Researcher: How does a small protein grip a site where exposed aromatic rings and strand backbone lie among charged side chains? The target is an AbrB/MazE/SpoVT family DNA-binding domain-containing protein from Nitrososphaerota, and the binder has 93 residues.

Target: MPKAVSVTKKIGKTFKQYGRVTIPQKMLKHSKRREVTVVLEDMRYVFEADKYGRIYLPPEIRQRVEDMQVIEVATSDGNVLVKFKRF

Starting binder: DDLFLNFKGKRYRLKSEVSKELADYLRYLLTTNKVMLQEAGPNTIMAFVKVTEKQYEKAKKLLEKDGDPDGVEVNRIRHNGKTYYYVILEFVQ

This is the structural model for those sequences.
């Protein structure tokens, strides 16, 4: 089992402008098909990261996290999870 | 070839020049599909074009043929057993 890795960052200008979350490549190389799961309360959206490790939330999805403050990116059992938190 | 978007009285150009074939197809997608615009700053507009699977696959092929130009991306999202496809365009002034 690869080691669990987690990074947390404050939601900033780049996300607000582009809807972009950049996933560290080292986290993605162990993920199946470069998939990233965005978990929003009871909803799950599975994105495919581009060759630079970026995913883009369309406006429809971004609206659901508009009032959040923090992005947490973590690996678990070969999956990459992205969570949005108020704190 | 250049691709242009007019927004709030300003003219924006696709960030990268692309082949005529890709430009023509992107223009077709922009006129045929639902487009959601996002202001990403005073000089940048992001366009999220909601496309079909067939359109996604063709766009992906044309992008590869053009060498994956900056500012044009394809996006695939799975949710509740359904898959949604987008073409994402970065237009700059």
């Amino acid at each position: 089992m690869p080691k669990a890795v987690s990074v947390t960052k404050k939601i900033g200008k780049t996300f607000k402008q582009y809807g972009r979350v950049t996933i560290p490549q080292k986290m993605l190389k162990h993920s199946k098909r470069r998939e990233v799961t965005v978990v929003l309360e009871d909803m799950r959206y599975v994105f495919e990261a581009d060759k630079y490790g970026r995913i883009y939330l369309p406006p429809e999805i971004r609206q659901r996290v508009e009032d959040m403050q923090v992005i947490e990116v973590a690996t678990s059992d070969g999956n990459v999870l992205v969570k949005f938190k108020r704190f | 070839d250049d691709l242009f978007l007019n927004f709030k009285g300003k003219r924006y150009r696709l960030k990268s020049e692309v082949s005529k074939e890709l430009a023509d197809y992107l223009r077709y997608l922009l006129t045929t599909n639902k487009v959601m615009l996002q202001e990403a700053g005073p000089n940048t507009i992001m366009a999220f074009v909601k496309v079909t699977e067939k359109q996604y696959e063709k766009a992906k092929k044309l992008l590869e043929k053009d060498g994956d130009p900056d500012g044009v991306e394809v996006n695939r999202i799975r949710h509740n057993g359904k898959t949604y496809y987008y073409v994402i365009l970065e237009f700059v002034q």

Modeller: It has to cover nonpolar surface while finding partners for the polar groups it buries. Every structure and binding effect here is computed, not measured. Each step is compared with the incumbent, the best design so far.

Researcher: Take M to F at position 46, where the binder's methionine rests against target Y18.

Modeller: That ranks lower. The ring touches target Y18 and Y56, but binder A40 loses its backbone hydrogen bond to target Q17. The rigid ring may displace its neighbours.

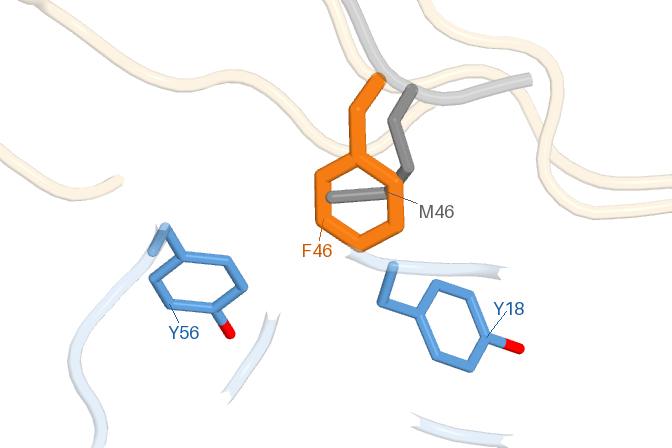
M to F at position 46 beside target Y18 and Y56, with the old side chain gray, the new one orange and target residues blue. Here and below, any dashes link polar atoms that lie close in one sampled model; a bond that most other predictions lack is treated as absent in the text.

Researcher: What about E to M at position 90? That binder glutamate only grazes target Y18.

Modeller: It is predicted to boost binding, and joins the incumbent. Methionine settles against target Y56, probably because a flexible nonpolar chain suits that aromatic surface better than a carboxylate.

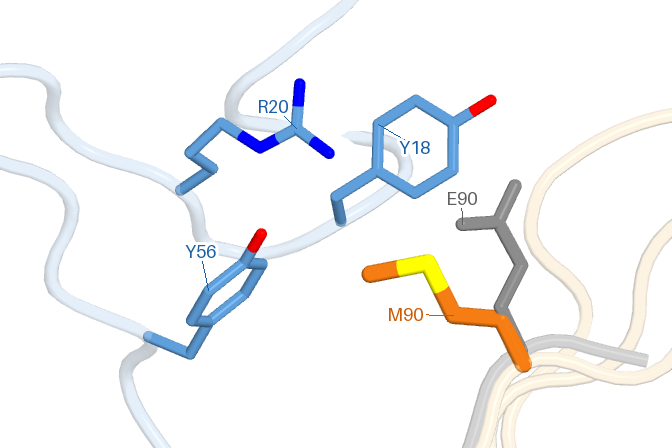
E to M at position 90, with target Y18, R20 and Y56.

Researcher: Binder E73 forms a salt bridge with target R54 but sits near the like charge of D50. What does E to R at position 73 do?

Modeller: The ranking hardly moves, so the incumbent stays. Arginine pairs with target D50 but now approaches R54, apparently trading one mix of attraction and repulsion for another.

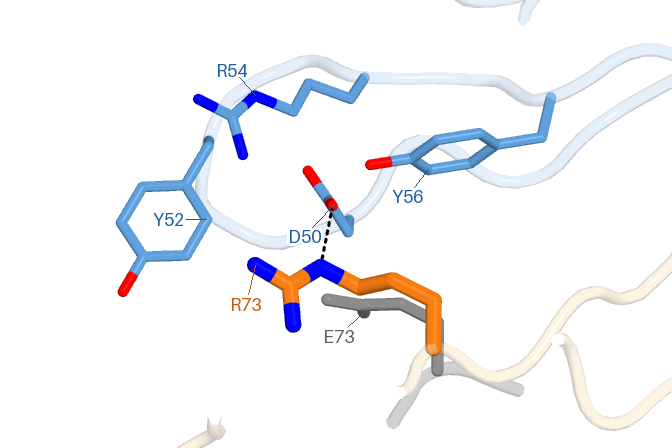
E to R at position 73, with target D50, Y52, R54 and Y56.

Researcher: And E to H at position 73, replacing that same glutamate?

Modeller: This ranks higher and is carried forward. Histidine lies against target Y56. A largely neutral ring plausibly gains aromatic contact while avoiding the conflict that either charge meets here.

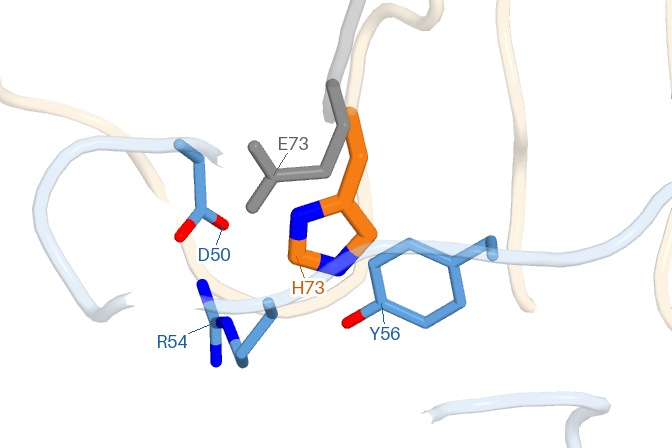
E to H at position 73, with target D50, R54 and Y56.

Researcher: Binder I77, in a strand, nestles against target Y45, F47 and P58. How does I to T at position 77 fare?

Modeller: It is computed to be unfavorable. Of those partners, threonine keeps only F47. It is probably too short and polar for this hydrophobic patch.

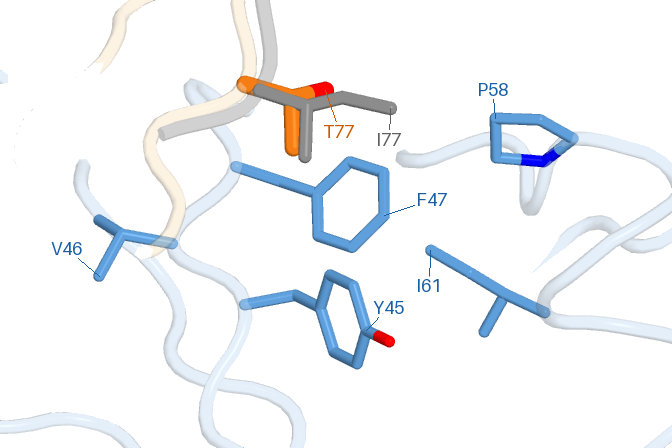
I to T at position 77, with target Y45, F47 and P58.

Researcher: Consider Q to N at position 38, where the binder's glutamine hydrogen-bonds to target R62.

Modeller: The substitution is predicted to diminish binding. The shorter amide bonds to the backbone of target Q17 instead, and binder R76 loses its backbone pairing with target E48. Reach seems to matter.

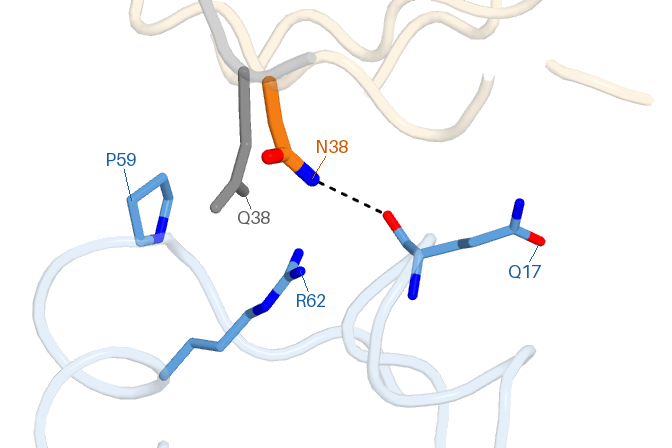
Q to N at position 38, with target Q17, P59 and R62.

Researcher: In a binder loop, D68 touches target K51 and forms a salt bridge with it. What follows from D to K at position 68?

Modeller: The design ranks far lower. Lysine finds no stable partner, presumably because attraction to target K51 becomes repulsion.

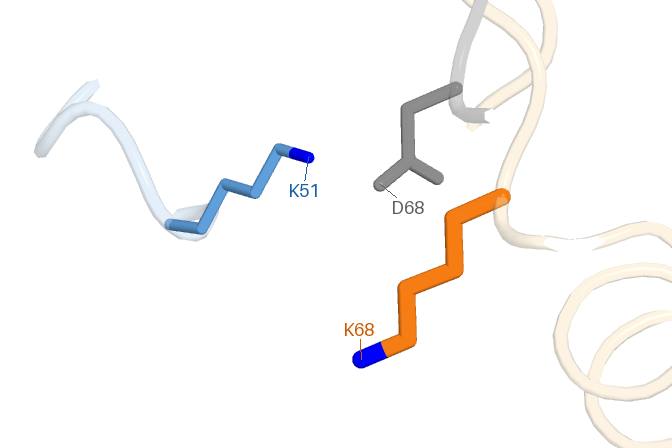
D to K at position 68, with target K51.

Researcher: Suppose we combine F to I at position 48 with R to W at position 78. Binder F48 covers target L57, P58 and P59, while binder R78 pairs with target E35 by charge and V46 by backbone.

Modeller: Together they are computed to be strongly unfavorable. Isoleucine reaches only P59, and tryptophan stays with V46 but loses the salt bridge. Either loss could be responsible.

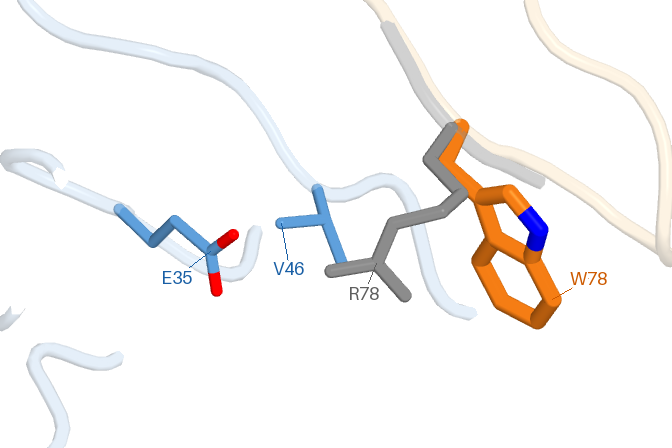
R to W at position 78, with target E35 and V46.

Researcher: What of R to K at position 76? The binder's arginine makes backbone-to-backbone contact with target E48.

Modeller: It ranks about level and is not adopted. Lysine keeps both the charge and the backbone hydrogen bond, so little difference is unsurprising.

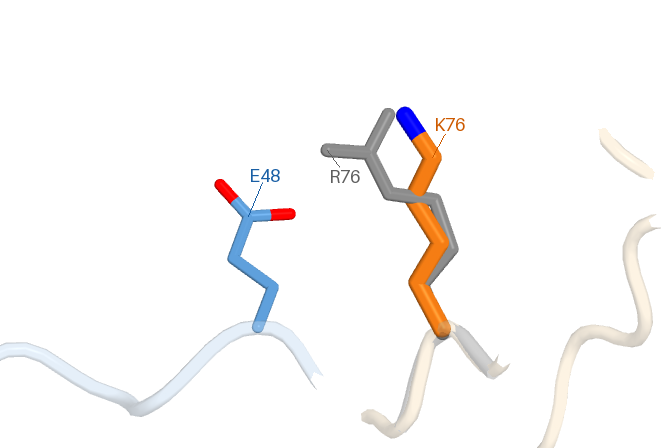
R to K at position 76, with target E48.

Researcher: Binder A40 sits against target Q17 and Y18, with a backbone hydrogen bond to Q17. How about A to L at position 40?

Modeller: That is predicted to diminish binding sharply. Leucine touches both residues but loses the hydrogen bond, and binder M46 replaces M90 against target Y56. The extra bulk likely disturbs the local fit.

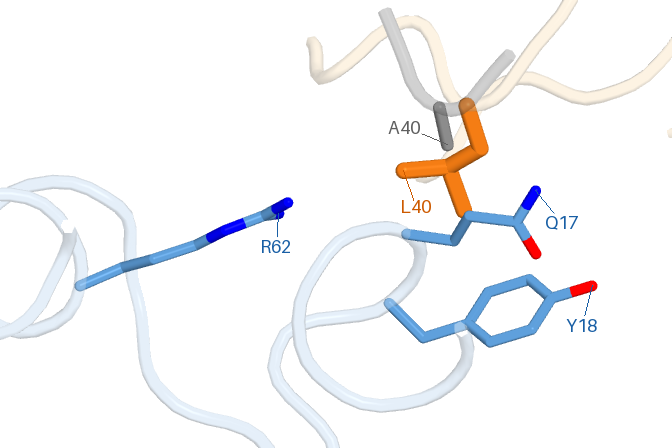
A to L at position 40, with target Q17, Y18 and R62.

Researcher: Now take N to Q at position 75 with H to F at position 79. Binder N75 hydrogen-bonds to the backbone of target Y56. Binder H79 touches target M43 and Y45 and bonds to the backbone of R44.

Modeller: The pair ranks far higher, and both enter the incumbent. Glutamine bridges the backbones of target E48 and Y56 while contacting F47 and I55. Phenylalanine gives up the R44 bond but stays against M43 and Y45. A longer amide and a more hydrophobic ring may both help, though this step cannot divide the credit.

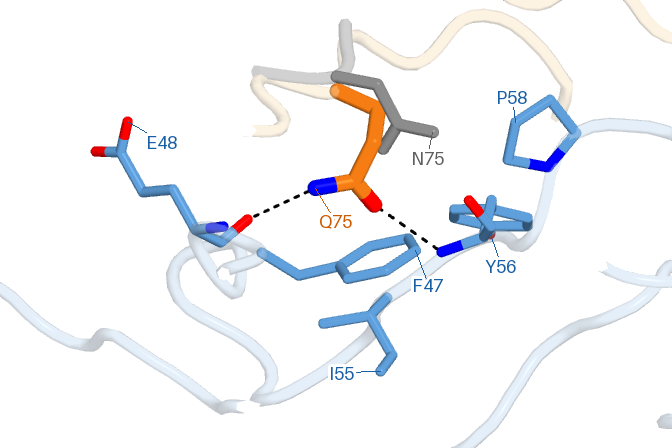
N to Q at position 75, with target F47, E48, I55, Y56 and P58.

Researcher: The binder has its own Y56, in a helix, hydrogen-bonded to target E48. What does Y to E at position 56 bring?

Modeller: Predicted binding is essentially unchanged, and the tyrosine stays. Glutamate makes no lasting target contact, while binder D70 gains a salt bridge with target R54. The original bond may be dispensable, or its loss offset.

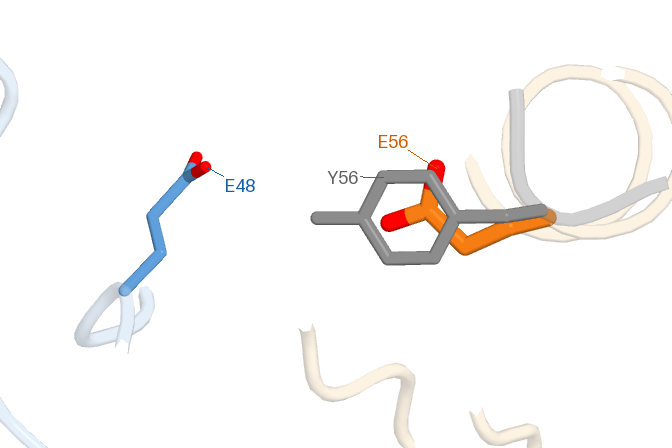
Y to E at binder position 56, with target E48.

Researcher: And Q to I at position 75, replacing the binder amide that links the backbones of target E48 and Y56?

Modeller: It ranks lower. Isoleucine touches target Y56, but loses contact with F47 and I55 and cannot supply those hydrogen bonds. That suggests the spot needs a polar tip.

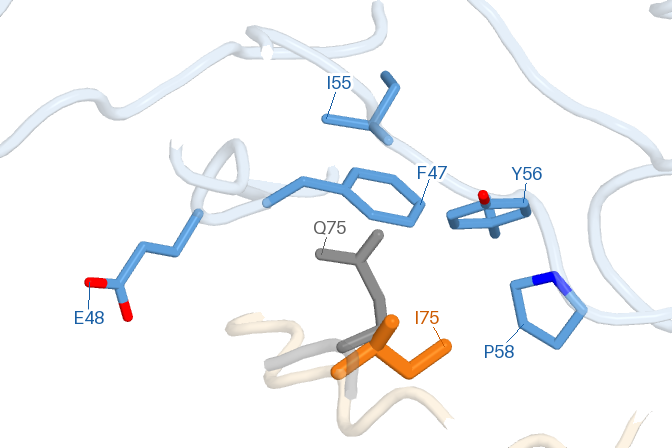
Q to I at position 75, with target F47, E48, I55, Y56 and P58.

Researcher: What if Q to I at position 75 comes with I to V at position 77? The incumbent has its backbone-binding amide there, and isoleucine against target Y45, F47 and P58.

Modeller: The combination is computed to be unfavorable. Binder I75 touches target F47 and Y56 without the hydrogen bonds, and V77 keeps Y45 and F47 but misses P58. Since the first substitution ranks lower alone, valine's own effect is unclear.

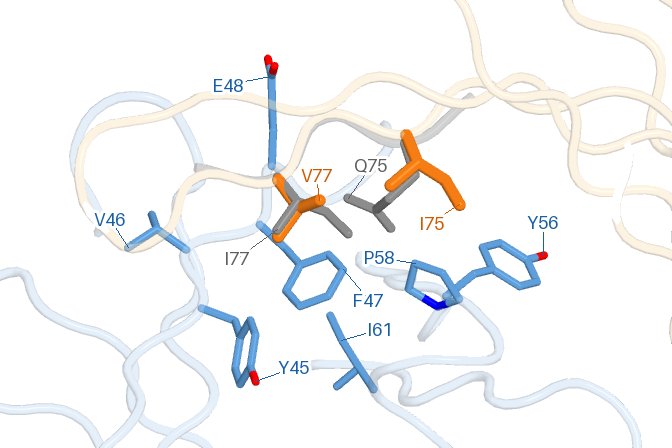
Q to I at position 75 and I to V at position 77, with target Y45, F47, Y56 and P58.

Researcher: Consider Y to R at position 56 with R to Y at position 76. Both binder residues engage target E48, the tyrosine by a hydrogen bond, the arginine by backbone pairing and, in this incumbent, a salt bridge.

Modeller: The result is computed to be neutral, and neither is kept. Binder R56 takes over the salt bridge, and Y76 retains the backbone pairing and hydrogen-bonds to target E35. Binder K60 and Q75 lose their bonds to target E48, so gains and losses may cancel.

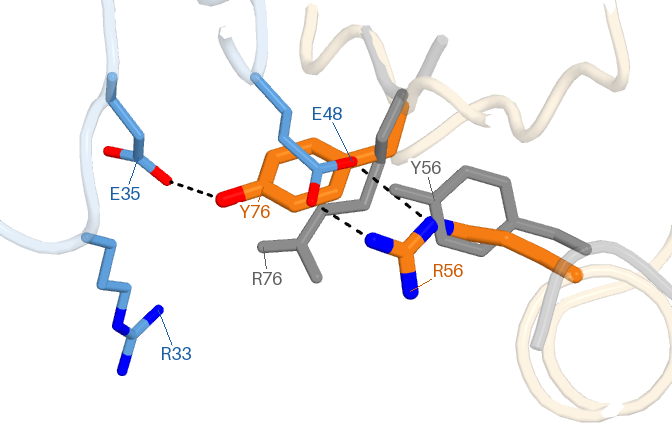
Y to R at binder position 56 and R to Y at position 76, with target R33, E35 and E48.

Researcher: How about R to P at position 76 with I to V at position 88? The binder's arginine holds target E48, and its isoleucine leans on target Y56.

Modeller: This is predicted to diminish binding. Proline keeps a backbone bond to E48 and valine still touches Y56, but the salt bridges from binder R76 and K60 disappear. Proline may strain the strand, or valine may cover less surface.

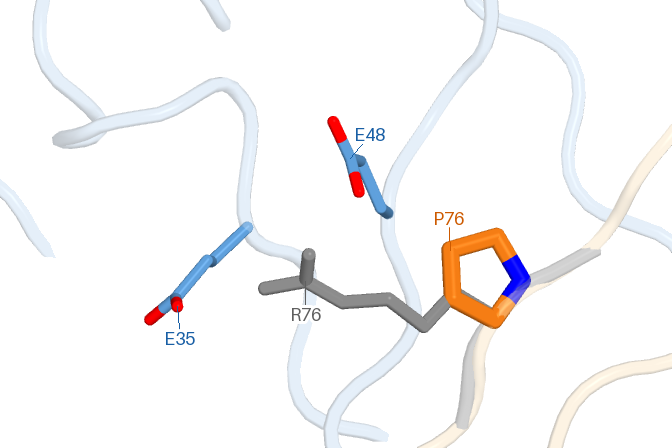
R to P at position 76, with target E35 and E48.

Researcher: Take Q to D at position 38 with F to M at position 48. Binder Q38 touches target P59 and bonds to R62, while binder F48 spans target L57, P58 and P59.

Modeller: That ranks much lower. Aspartate forms a salt bridge with R62 but leaves P59, and methionine loses L57. The new charge pair apparently cannot repay the lost packing, though neither substitution is isolated.

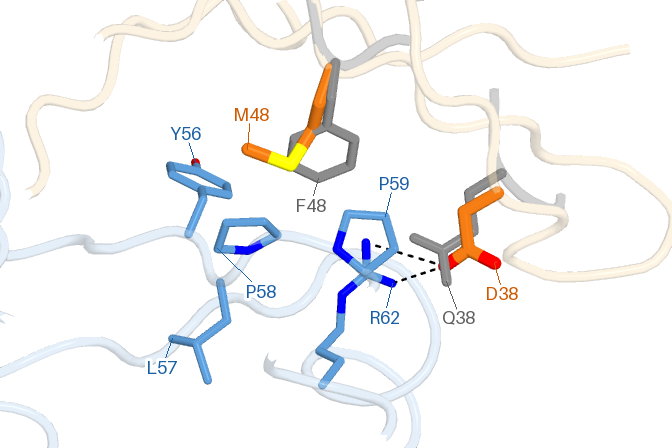
Q to D at position 38 and F to M at position 48, with target L57, P58, P59 and R62.

Researcher: What does R to N at position 76 do to the binder's salt bridge and backbone pairing with target E48?

Modeller: The design ranks about the same, leaving the incumbent in place. Asparagine keeps the pairing and substitutes a hydrogen bond for the salt bridge, so the charge looks optional.

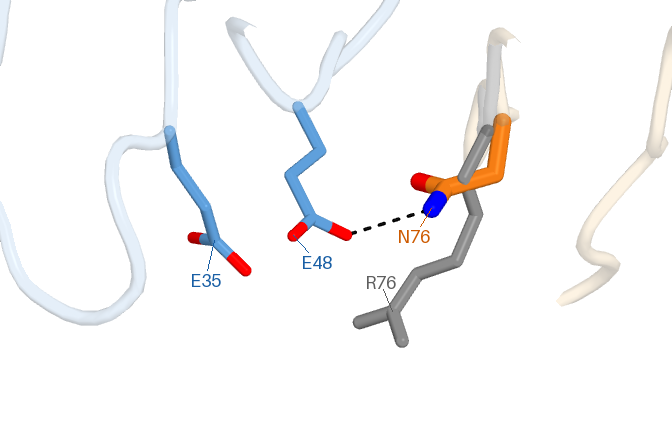
R to N at position 76, with target E35 and E48.

Researcher: And A to G at position 40 with R to L at position 76? The binder's alanine now touches just target Q17, and its arginine holds target E48.

Modeller: No real change is predicted, and neither is adopted. Glycine only brushes target K16 and Q17, while leucine preserves the backbone pairing without the salt bridge. Again, the backbone at position 76 seems to count for more than the side chain.

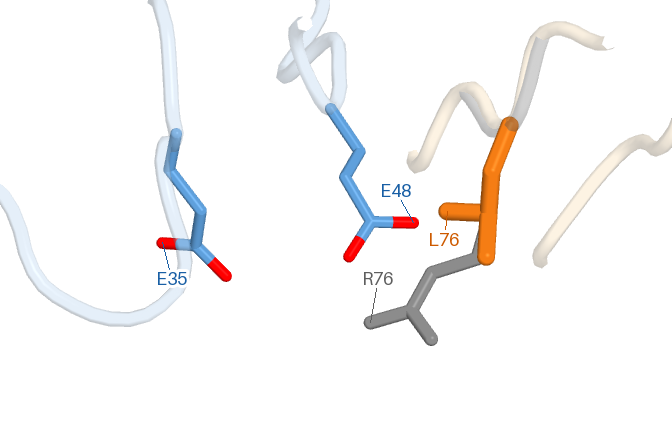
R to L at position 76, with target E35 and E48.

Researcher: Which design comes out best overall?

Modeller: The one combining E to M at position 90, E to H at position 73, N to Q at position 75 and H to F at position 79. It ranks far above the start, with a confidently predicted interface.

Final binder: DDLFLNFKGKRYRLKSEVSKELADYLRYLLTTNKVMLQEAGPNTIMAFVKVTEKQYEKAKKLLEKDGDPDGVHVQRIRFNGKTYYYVILMFVQ

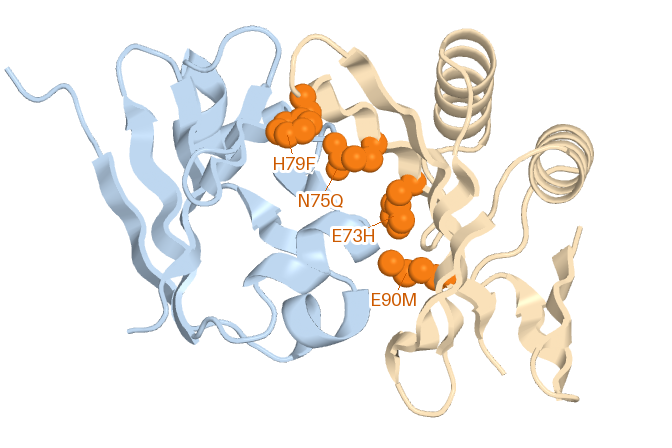
The final complex, with the target pale blue, the binder pale orange and side chains that differ from the start as orange spheres.

Researcher: So what does this target want from a binder?

Modeller: The predictions favor a strand that pairs with the backbone of target V46 and E48 through binder positions 78 and 76. Along it, they favor glutamine at 75 to reach target backbone, isoleucine at 77 against target Y45, F47 and P58, and histidine at 73 beside target Y56. Methionine at 90 covers the target's Y18 and Y56, and aspartate at 68 meets target K51. Phenylalanines at 48 and 79 and arginine at 78 also suit the site, though that evidence comes from paired substitutions. Binder positions 56 and 76 appear tolerant, with proline at 76 suspect. The predictions weigh against bulk at 40, phenylalanine at 46, a shorter side chain at 38, a purely nonpolar one at 75, a small polar one at 77 and positive charge at 68.